Target, a GCN5 family acetyltransferase from Actinomycetes: MRLSVGGEDKELSELLDRALTEFNARATGVADEGELSVRATDDTGAVVGGVTGWTWGTGCEIHMLWVRDDQRGTGLGTRLVRAAEAEARRRGCRHVAVSSYTFQAPDFYRKLGYTETGRTPGVPGGHEDVHLHKHLTDD

Starting design, a 94-residue minibinder: GEEEKQKKELKELFGDFMKEYENDSKELAKAKTVEQVELTLAIFLTTYRSFVKLANNGYKEPVKTDYLKKAKEVKAKFLADYEKQMAAVKKANQ

Here is the predicted structure of the unmutated complex.
Amino acid sequence: MRLSVGGEDKELSELLDRALTEFNARATGVADEGELSVRATDDTGAVVGGVTGWTWGTGCEIHMLWVRDDQRGTGLGTRLVRAAEAEARRRGCRHVAVSSYTFQAPDFYRKLGYTETGRTPGVPGGHEDVHLHKHLTDD
Amino acid sequence: GEEEKQKKELKELFGDFMKEYENDSKELAKAKTVEQVELTLAIFLTTYRSFVKLANNGYKEPVKTDYLKKAKEVKAKFLADYEKQMAAVKKANQ
């Protein structure tokens, strides 16, 4: 047995993804995973913002949120997150998790009802990665 | 005092809720398919539930009661507009 340390390794990443997906399904009895996306387009069909994330069981993770600069301050980010939460709720999710760097405005998520659960230091410039959670109520 | 601080904070949160409602109302009027009408309702209800949770968790009865009543009135208005738009969309798509 030998260990090799390197950078990007796509073949390894694909193998690990398949192996862990199978392990996780056996360990939990829940194999039903789903990507989640919300796309915002203007009248020309250009993408002006979006959300990507993932659901598994009762949990949802928001991975990326982007709003094109000329759409900032219009409420588009809020509508994107609201739409993602509505879809997660429709799938049976009760929990949404997100991370936001201290320079990206984690207060945006706090205003949407997210609560900080922790922080990871070590982001450049003395910044931190803020972890947040929202419980989706059935009512 | 503390009561006045809570009133100011909840007033600001309610203002944000009203901005989202106004945007949702505009999107509802534009909706031309059943799917678009239903998505707009889902977004509004998500917004409404979020405000109610914030008010209940962060504020005390005399301050929060007034704004919860106002939010409920807004929800009733939105639901009435939703029913009208859904009926119009269904008729137009027959």
């Amino acid at each position: 047995m030998r260990l090799s340390v390197g950078g990007e390794d796509k073949e390894l990443s694909e193998l690990l993804d398949r192996a862990l997906t199978e392990f996780n399904a056996r360990a939990t009895g829940v194999a039903d995973e789903g990507e989640l996306s919300v796309r915002a387009t203007d009248d020309t069909g250009a993408v002006v913002g979006g959300v990507t994330g993932w659901t598994w069981g009762t949990g949802c993770e928001i991975h990326m949120l982007w709003v094109r600069d000329d759409q900032r301050g219009t409420g588009l980010g809020t509508r994107l997150v609201r739409a993602a939460e509505a879809e997660a709720r429709r799938r049976g999710c009760r929990h949404v998790a997100v991370s936001s760097y201290t320079f990206q405005a984690p207060d945006f998520y706090r205003k949407l009802g997210y609560t900080e659960t922790g922080r990871t230091p070590g982001v450049p410039g003395g910044h931190e990665d803020v972890h947040l959670h929202k419980h989706l109520t059935d009512d | 005092g503390e009561e006045e601080k809570q009133k100011k904070e909840l007033k600001e949160l309610f203002g944000d809720f009203m901005k989202e409602y106004e945007n949702d109302s505009k999107e509802l009027a534009k909706a031309k398919t059943v799917e678009q009408v239903e998505l707009t309702l889902a977004i509004f209800l998500t917004t409404y539930r979020s405000f109610v949770k914030l008010a209940n968790n962060g504020y005390k009865e005399p301050v929060k009661t007034d704004y919860l009543k106002k939010a409920k009135e807004v929800k009733a208005k939105f639901l009435a507009d939703y029913e009208k738009q859904m009926a119009a969309v269904k008729k137009a798509n027959q």

The site centers on a target helix bearing Thr78, Arg79, Arg82, Ala83, Glu85, Ala86 and Arg89, and extends to residues 110–113 and the C-terminal stretch. On binder helix 1, Glu20 and Asp24 form salt bridges with target Arg82 and Arg79, respectively, and Glu27 rests against Arg79. Binder helix 2 contributes Ile43, Thr46, Thr47, Arg49 and Lys53.

All structures and binding outcomes here are computed, not measured. Each design is made from and compared with the current lead, initially the starting design.

## Design 1: S50A

The S50A variant's predicted affinity decreases. Binder Ser50, on helix 2, only grazes target Arg82, Leu112 and Lys134, and the alanine variant cannot be placed reliably on the target. The hydroxyl may matter more than these light contacts suggest.

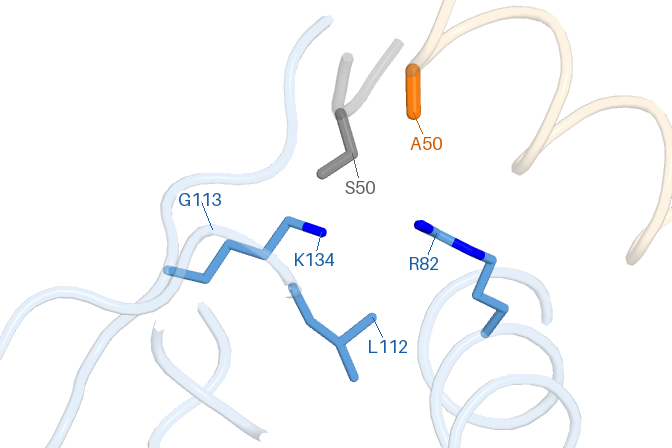
S50A near target Arg82, Leu112 and Lys134, with the old side chain in gray, the new one in orange and target residues in blue. Only one of the repeated predictions is pictured each time, with dashes for its possible hydrogen bonds; the text goes by what most predictions agree on, which may be fewer bonds.

## Design 2: R49H

R49H is predicted to render the binder less potent than the current lead. Binder Arg49 lies against target Arg89 despite their like charges. Histidine should ease that repulsion, yet no dependable complex emerges, so the contacts do not explain the loss.

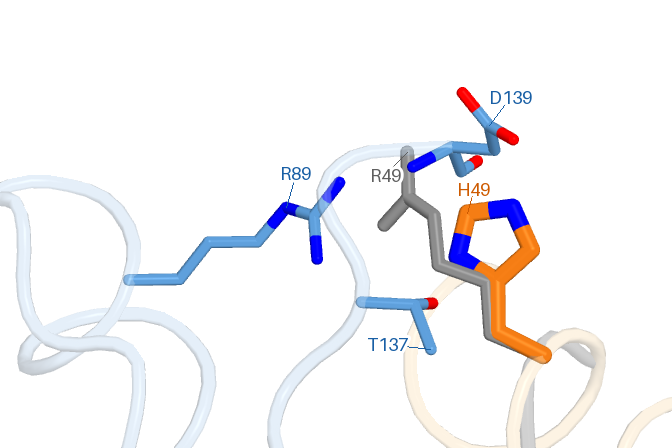
R49H overlaid on the lead's pose, with target Arg89, Thr137 and Asp139.

## Design 3: T47Y

As a result of T47Y, predicted affinity falls. Binder Thr47 hydrogen-bonds to target Arg82, while the variant's placement is uncertain. A bulky ring may not fit beside that arginine.

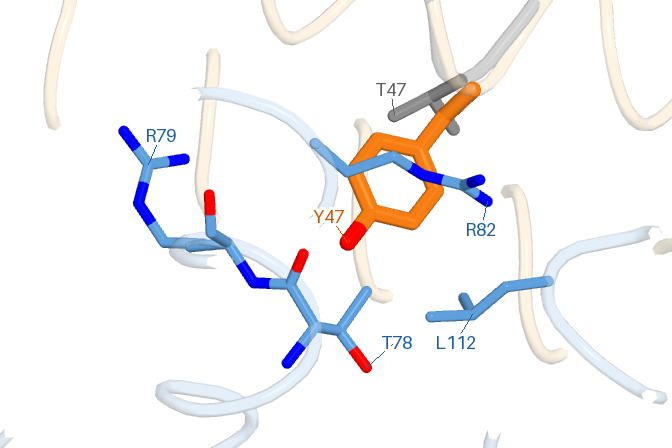
T47Y overlaid on the lead's pose, with target Thr78, Arg79, Arg82 and Leu112.

## Design 4: E20F

E20F, when placed in the current lead, shifts modelled binding unfavorably. Binder Glu20 touches target Thr78 and pairs with Arg82. The variant's contacts are unresolved, but phenylalanine cannot form the salt bridge, a likely cause of the decline.

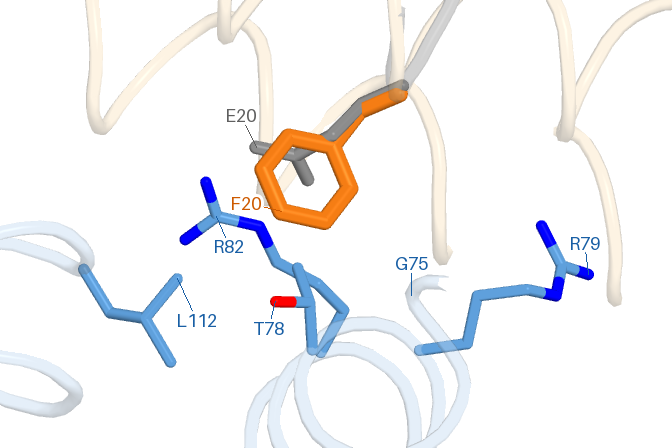
E20F overlaid on the lead's pose, with target Thr78, Arg79 and Arg82.

## Design 5: R49E

With R49E, predicted binding weakens. An acid at binder position 49 could in principle attract target Arg89, but the model finds no convincing bound arrangement. As with histidine, removing the like charge does not help.

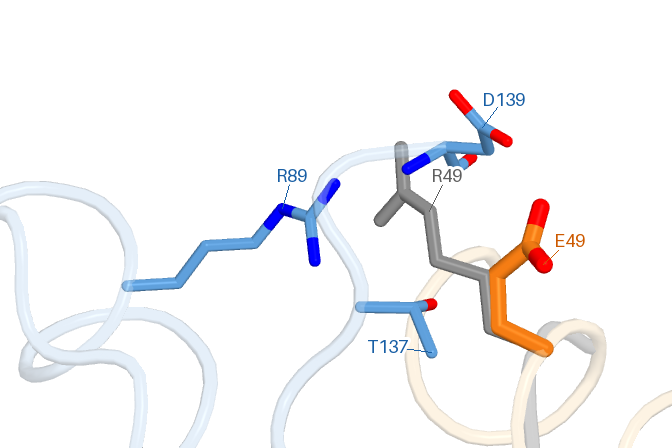
R49E overlaid on the lead's pose, with target Arg89, Thr137 and Asp139.

## Design 6: E20D+A42H

The computed effect of E20D+A42H is unfavorable. The shorter aspartate may not reach target Arg82 as binder Glu20 does, and histidine may crowd target Ala86, which binder Ala42 brushes from helix 2. The bound geometry is uncertain, and neither substitution can be blamed alone.

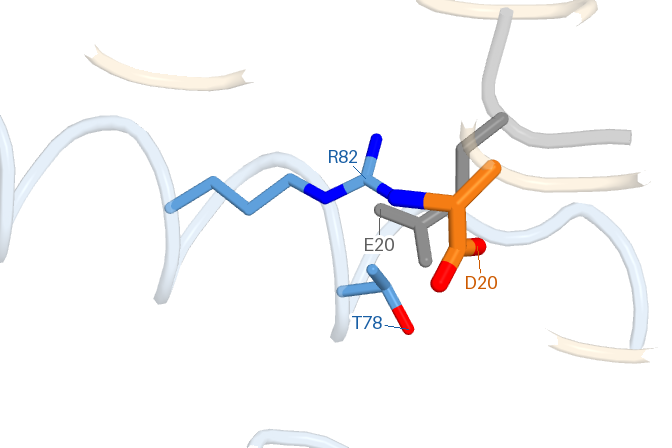
E20D with target Thr78 and Arg82.

## Design 7: D24E+T47Y

The D24E+T47Y variant's predicted affinity decreases, and it has no reliable placement. Glutamate keeps the charge with which binder Asp24 engages target Arg79, while tyrosine replaces the threonine bonded to target Arg82. T47Y is unfavorable alone, so the role of D24E is unknown. The starting design remains the current lead.

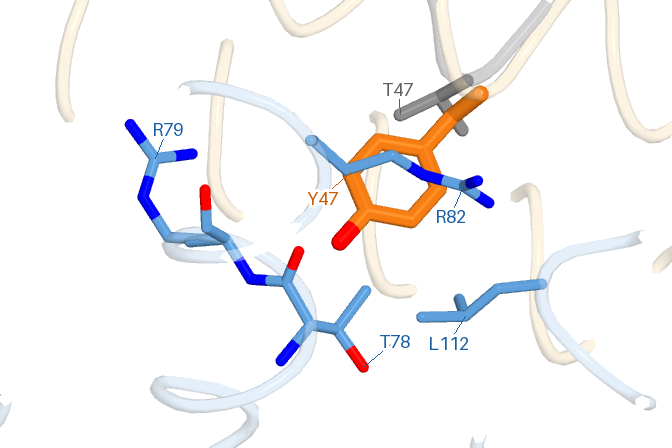
T47Y overlaid on the lead's pose, with target Thr78, Arg79 and Arg82.

## Design 8: T46E

T46E is predicted to make the binder far more potent. On helix 2, binder Thr46 sits against target Arg82 and Glu85. Glu46 keeps those contacts, reaches target Ala86 and forms a salt bridge with Arg89. The longer, charged side chain apparently gains more than it loses by approaching the acidic Glu85. This design becomes the current lead.

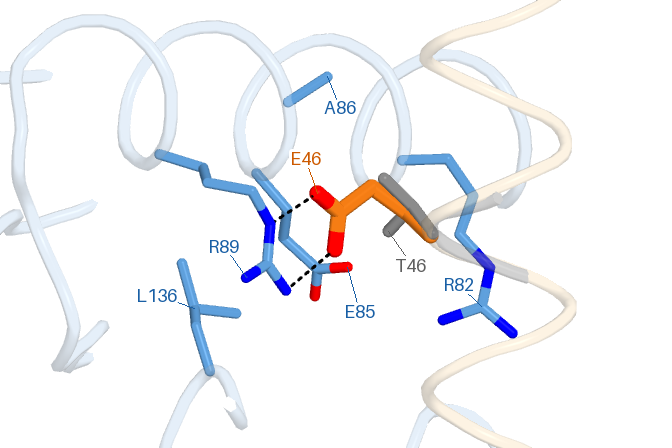
T46E with target Arg82, Glu85, Ala86 and Arg89.

## Design 9: I43D+E46F

As a result of I43D+E46F, much predicted affinity is lost, and no trustworthy complex is obtained. Aspartate puts a charge where binder Ile43 nestles against target Arg82 and Ala83, while phenylalanine forfeits the salt bridge from binder Glu46 to target Arg89. Either or both could be responsible.

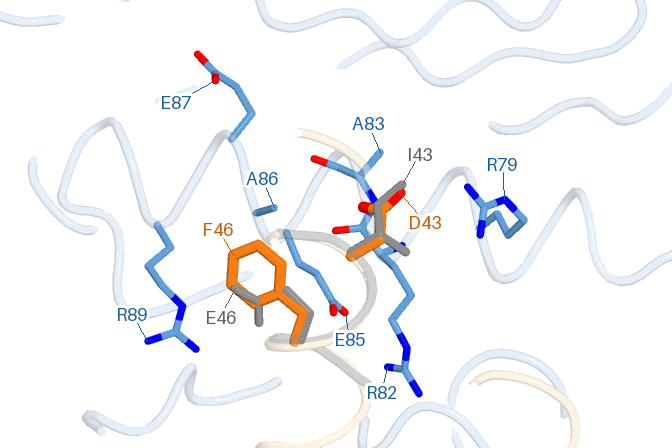
I43D+E46F overlaid on the lead's pose, with target Arg82, Ala83, Glu85 and Arg89.

## Design 10: I43E

Placed in the current lead, I43E shifts modelled binding sharply for the worse and leaves the binder's position unresolved. Binder Ile43 probably supplies nonpolar packing against target Ala83 and the aliphatic stem of Arg82. A carboxylate would suit that surface poorly, even with arginines nearby.

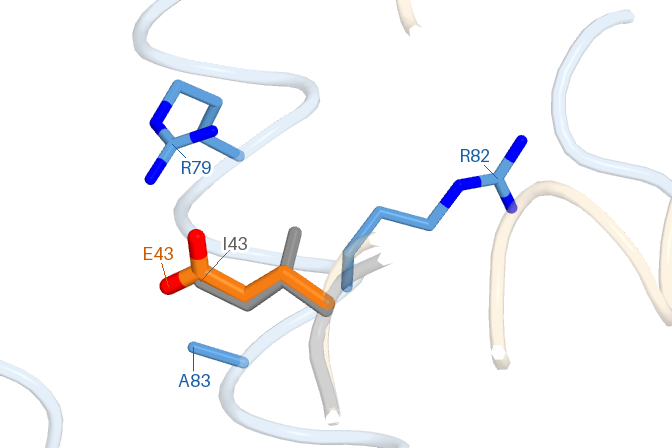
I43E overlaid on the lead's pose, with target Arg79, Arg82 and Ala83.

## Design 11: R49E

With R49E, now alongside Glu46, predicted binding weakens greatly. In this lead, binder Arg49 both contacts target Arg89 and forms a salt bridge with target Asp139. Glu49 merely skims target Arg89 and Thr137, so the lost bridge and packing plausibly account for the drop.

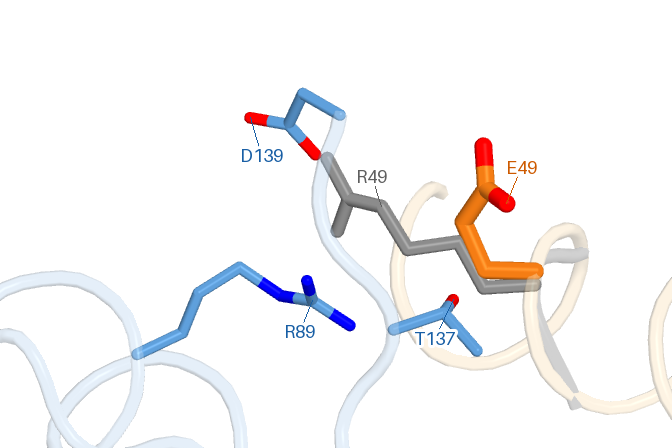
R49E with target Arg89, Thr137 and Asp139.

## Design 12: L54Q

The computed effect of L54Q is favorable. Binder Leu54, on helix 2, makes only marginal contact with target Lys111 and Gly113, whereas Gln54 settles against Gly113. A polar amide may suit the backbone of this loop better than leucine does. Q54 is carried forward in the new lead.

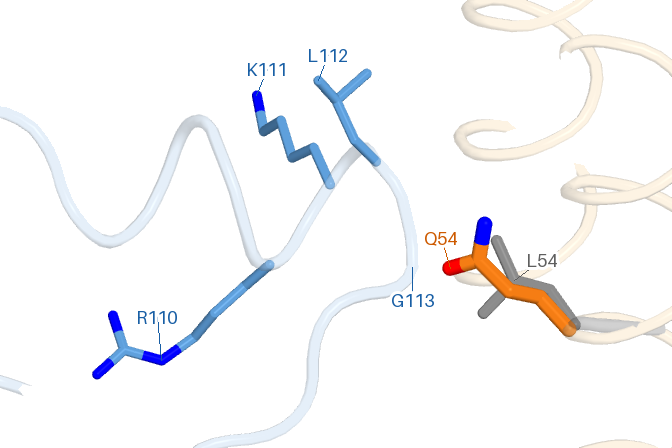
L54Q with target Arg110, Lys111, Leu112 and Gly113.

## Design 13: E61I

The E61I variant's predicted affinity is about unchanged. Binder position 61 lies in a loop, where neither side chain makes lasting contact with the target. The lead keeps Glu61.

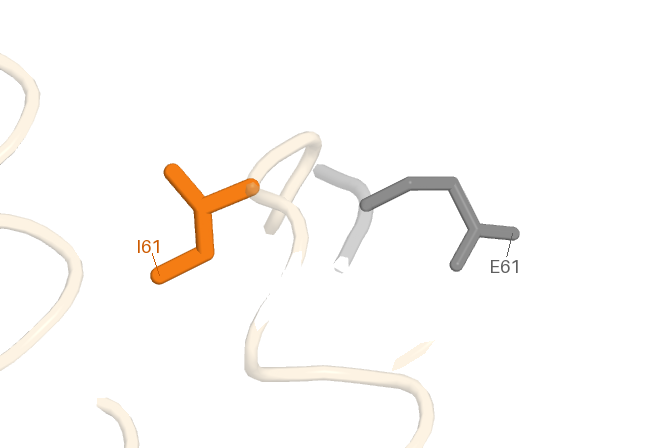
E61I with the earlier binder overlaid on the new pose and no target residue close enough to draw.

## Design 14: E12D

E12D is expected to leave the binder about as potent as the current lead. It shortens an acid on binder helix 1 that does not steadily engage the target in either form, and it is not retained.

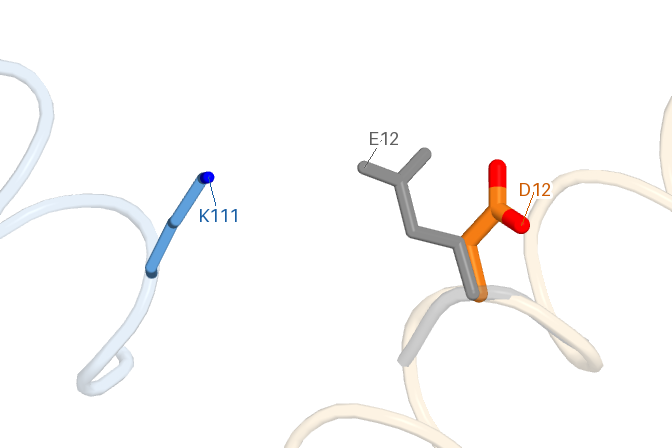
E12D with target Lys111.

## Design 15: R49E

As a result of R49E in the lead bearing Gln54, predicted affinity falls steeply. Binder Arg49's salt bridge to target Asp139 gives way to a close approach between acids, and the contact with target Arg89 disappears. This suggests that Asp139 governs the charge preference here.

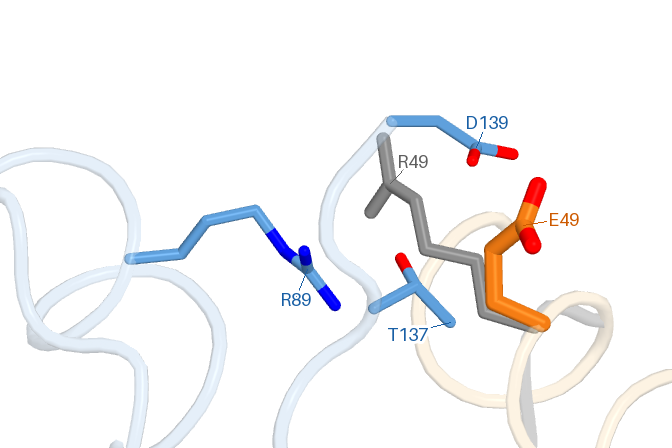
R49E beside target Arg89, Thr137 and Asp139.

## Design 16: I43E

I43E, when placed in the lead bearing Gln54, again shifts modelled binding strongly downward. Binder Ile43 still lies against target Arg82 and Ala83 in the lead, and the variant has no well-defined placement, consistent with a need for nonpolar packing.

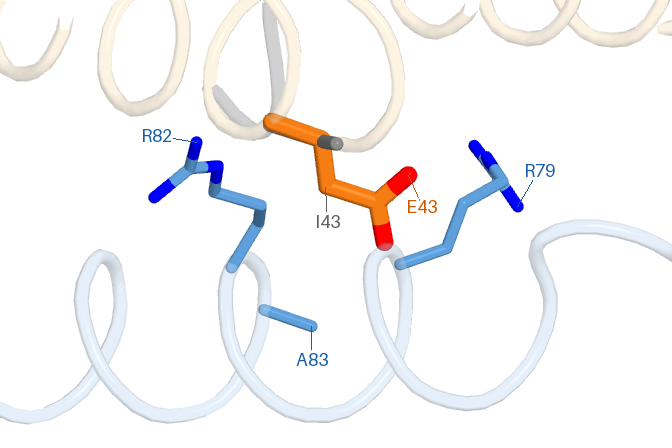
I43E superimposed on the lead's pose, with target Arg79, Arg82 and Ala83.

## Design 17: T47A

With T47A, predicted binding improves. Binder Thr47's hydrogen bond to target Arg82 is replaced by simple packing of Ala47 against the same residue. Together with the tyrosine result, this suggests that small size matters more here than hydrogen bonding. The design becomes the current lead.

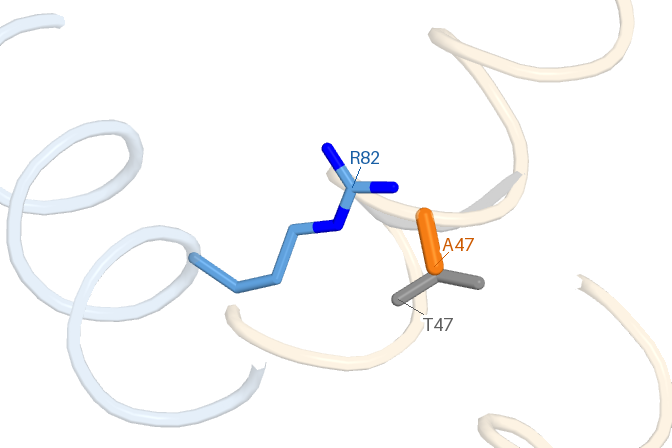
T47A with target Arg82.

## Design 18: T40D+K53D

The computed effect of T40D+K53D is favorable. On helix 2, binder Thr40 has no persistent target contact, whereas Asp40 forms a salt bridge with target Arg79. Binder Asp53 stays against target Thr137 but loses the hydrogen bond that Lys53 makes to the backbone of target His135. The new bridge is a plausible source of the gain, although neither substitution is tested alone. Both enter the current lead.

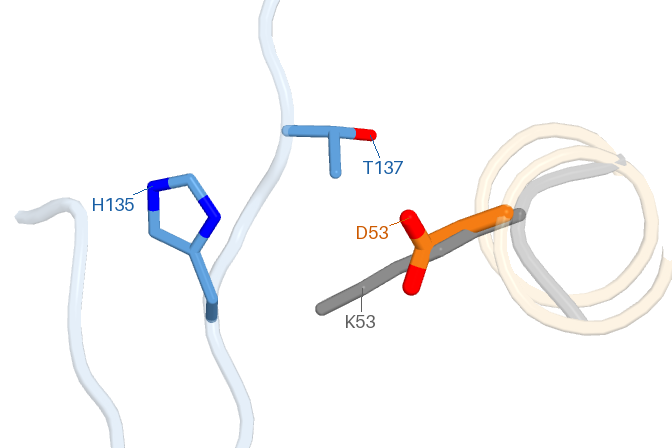
K53D with target His135 and Thr137.

## Design 19: N23L

The N23L variant's predicted affinity is roughly maintained. Binder Asn23, on helix 1, hydrogen-bonds to the backbone of target Thr74, while Leu23 instead leans on target Gly75 and Arg79. The added packing appears to offset the lost bond, and the lead keeps Asn23.

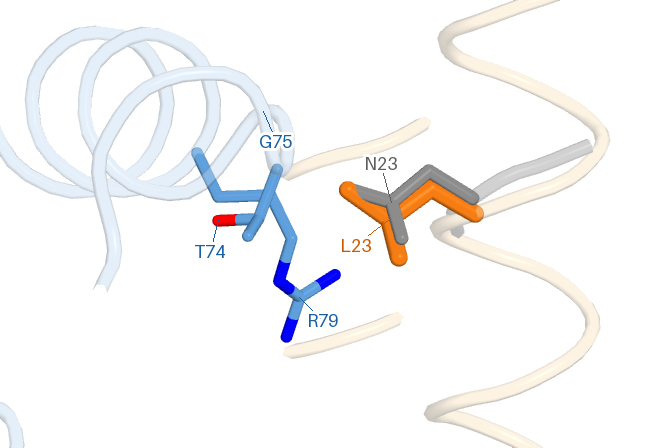
N23L with target Thr74, Gly75 and Arg79.

## Final design and target preferences

Design 18 is the best overall. It carries T40D+T46E+T47A+K53D+L54Q and is predicted to bind far better than the starting design, with a confidently modelled interface.

Final sequence: GEEEKQKKELKELFGDFMKEYENDSKELAKAKTVEQVELDLAIFLEAYRSFVDQANNGYKEPVKTDYLKKAKEVKAKFLADYEKQMAAVKKANQ

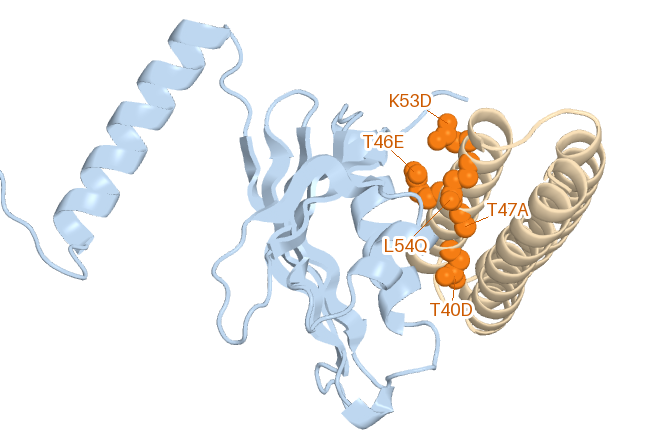
The whole final complex, with the target in pale blue, the binder in pale orange and side chains that differ from the start as orange spheres.

The predictions favor a binder that meets the arginines of the target helix with acids: Asp24 and Asp40 for target Arg79, Glu20 for Arg82, and Glu46 for Arg89. Glu46 gives the largest predicted gain, while Asp40 is supported only in combination with Asp53. Between these acids, the models prefer nonpolar packing, with binder Ile43 against target Arg79, Arg82 and Ala83, and a small Ala47 against Arg82.

Farther along binder helix 2, they favor polar side chains: Arg49 paired with target Asp139, Gln54 against target Gly113, and Ser50, which hydrogen-bonds to the backbone of target Leu112 in the final complex. Binder positions 12, 23 and 61 tolerate the substitutions tried. The predictions argue against an acid at binder position 43, glutamate or histidine at 49, an aromatic ring at 20 or 47, and removal of the hydroxyl at 50.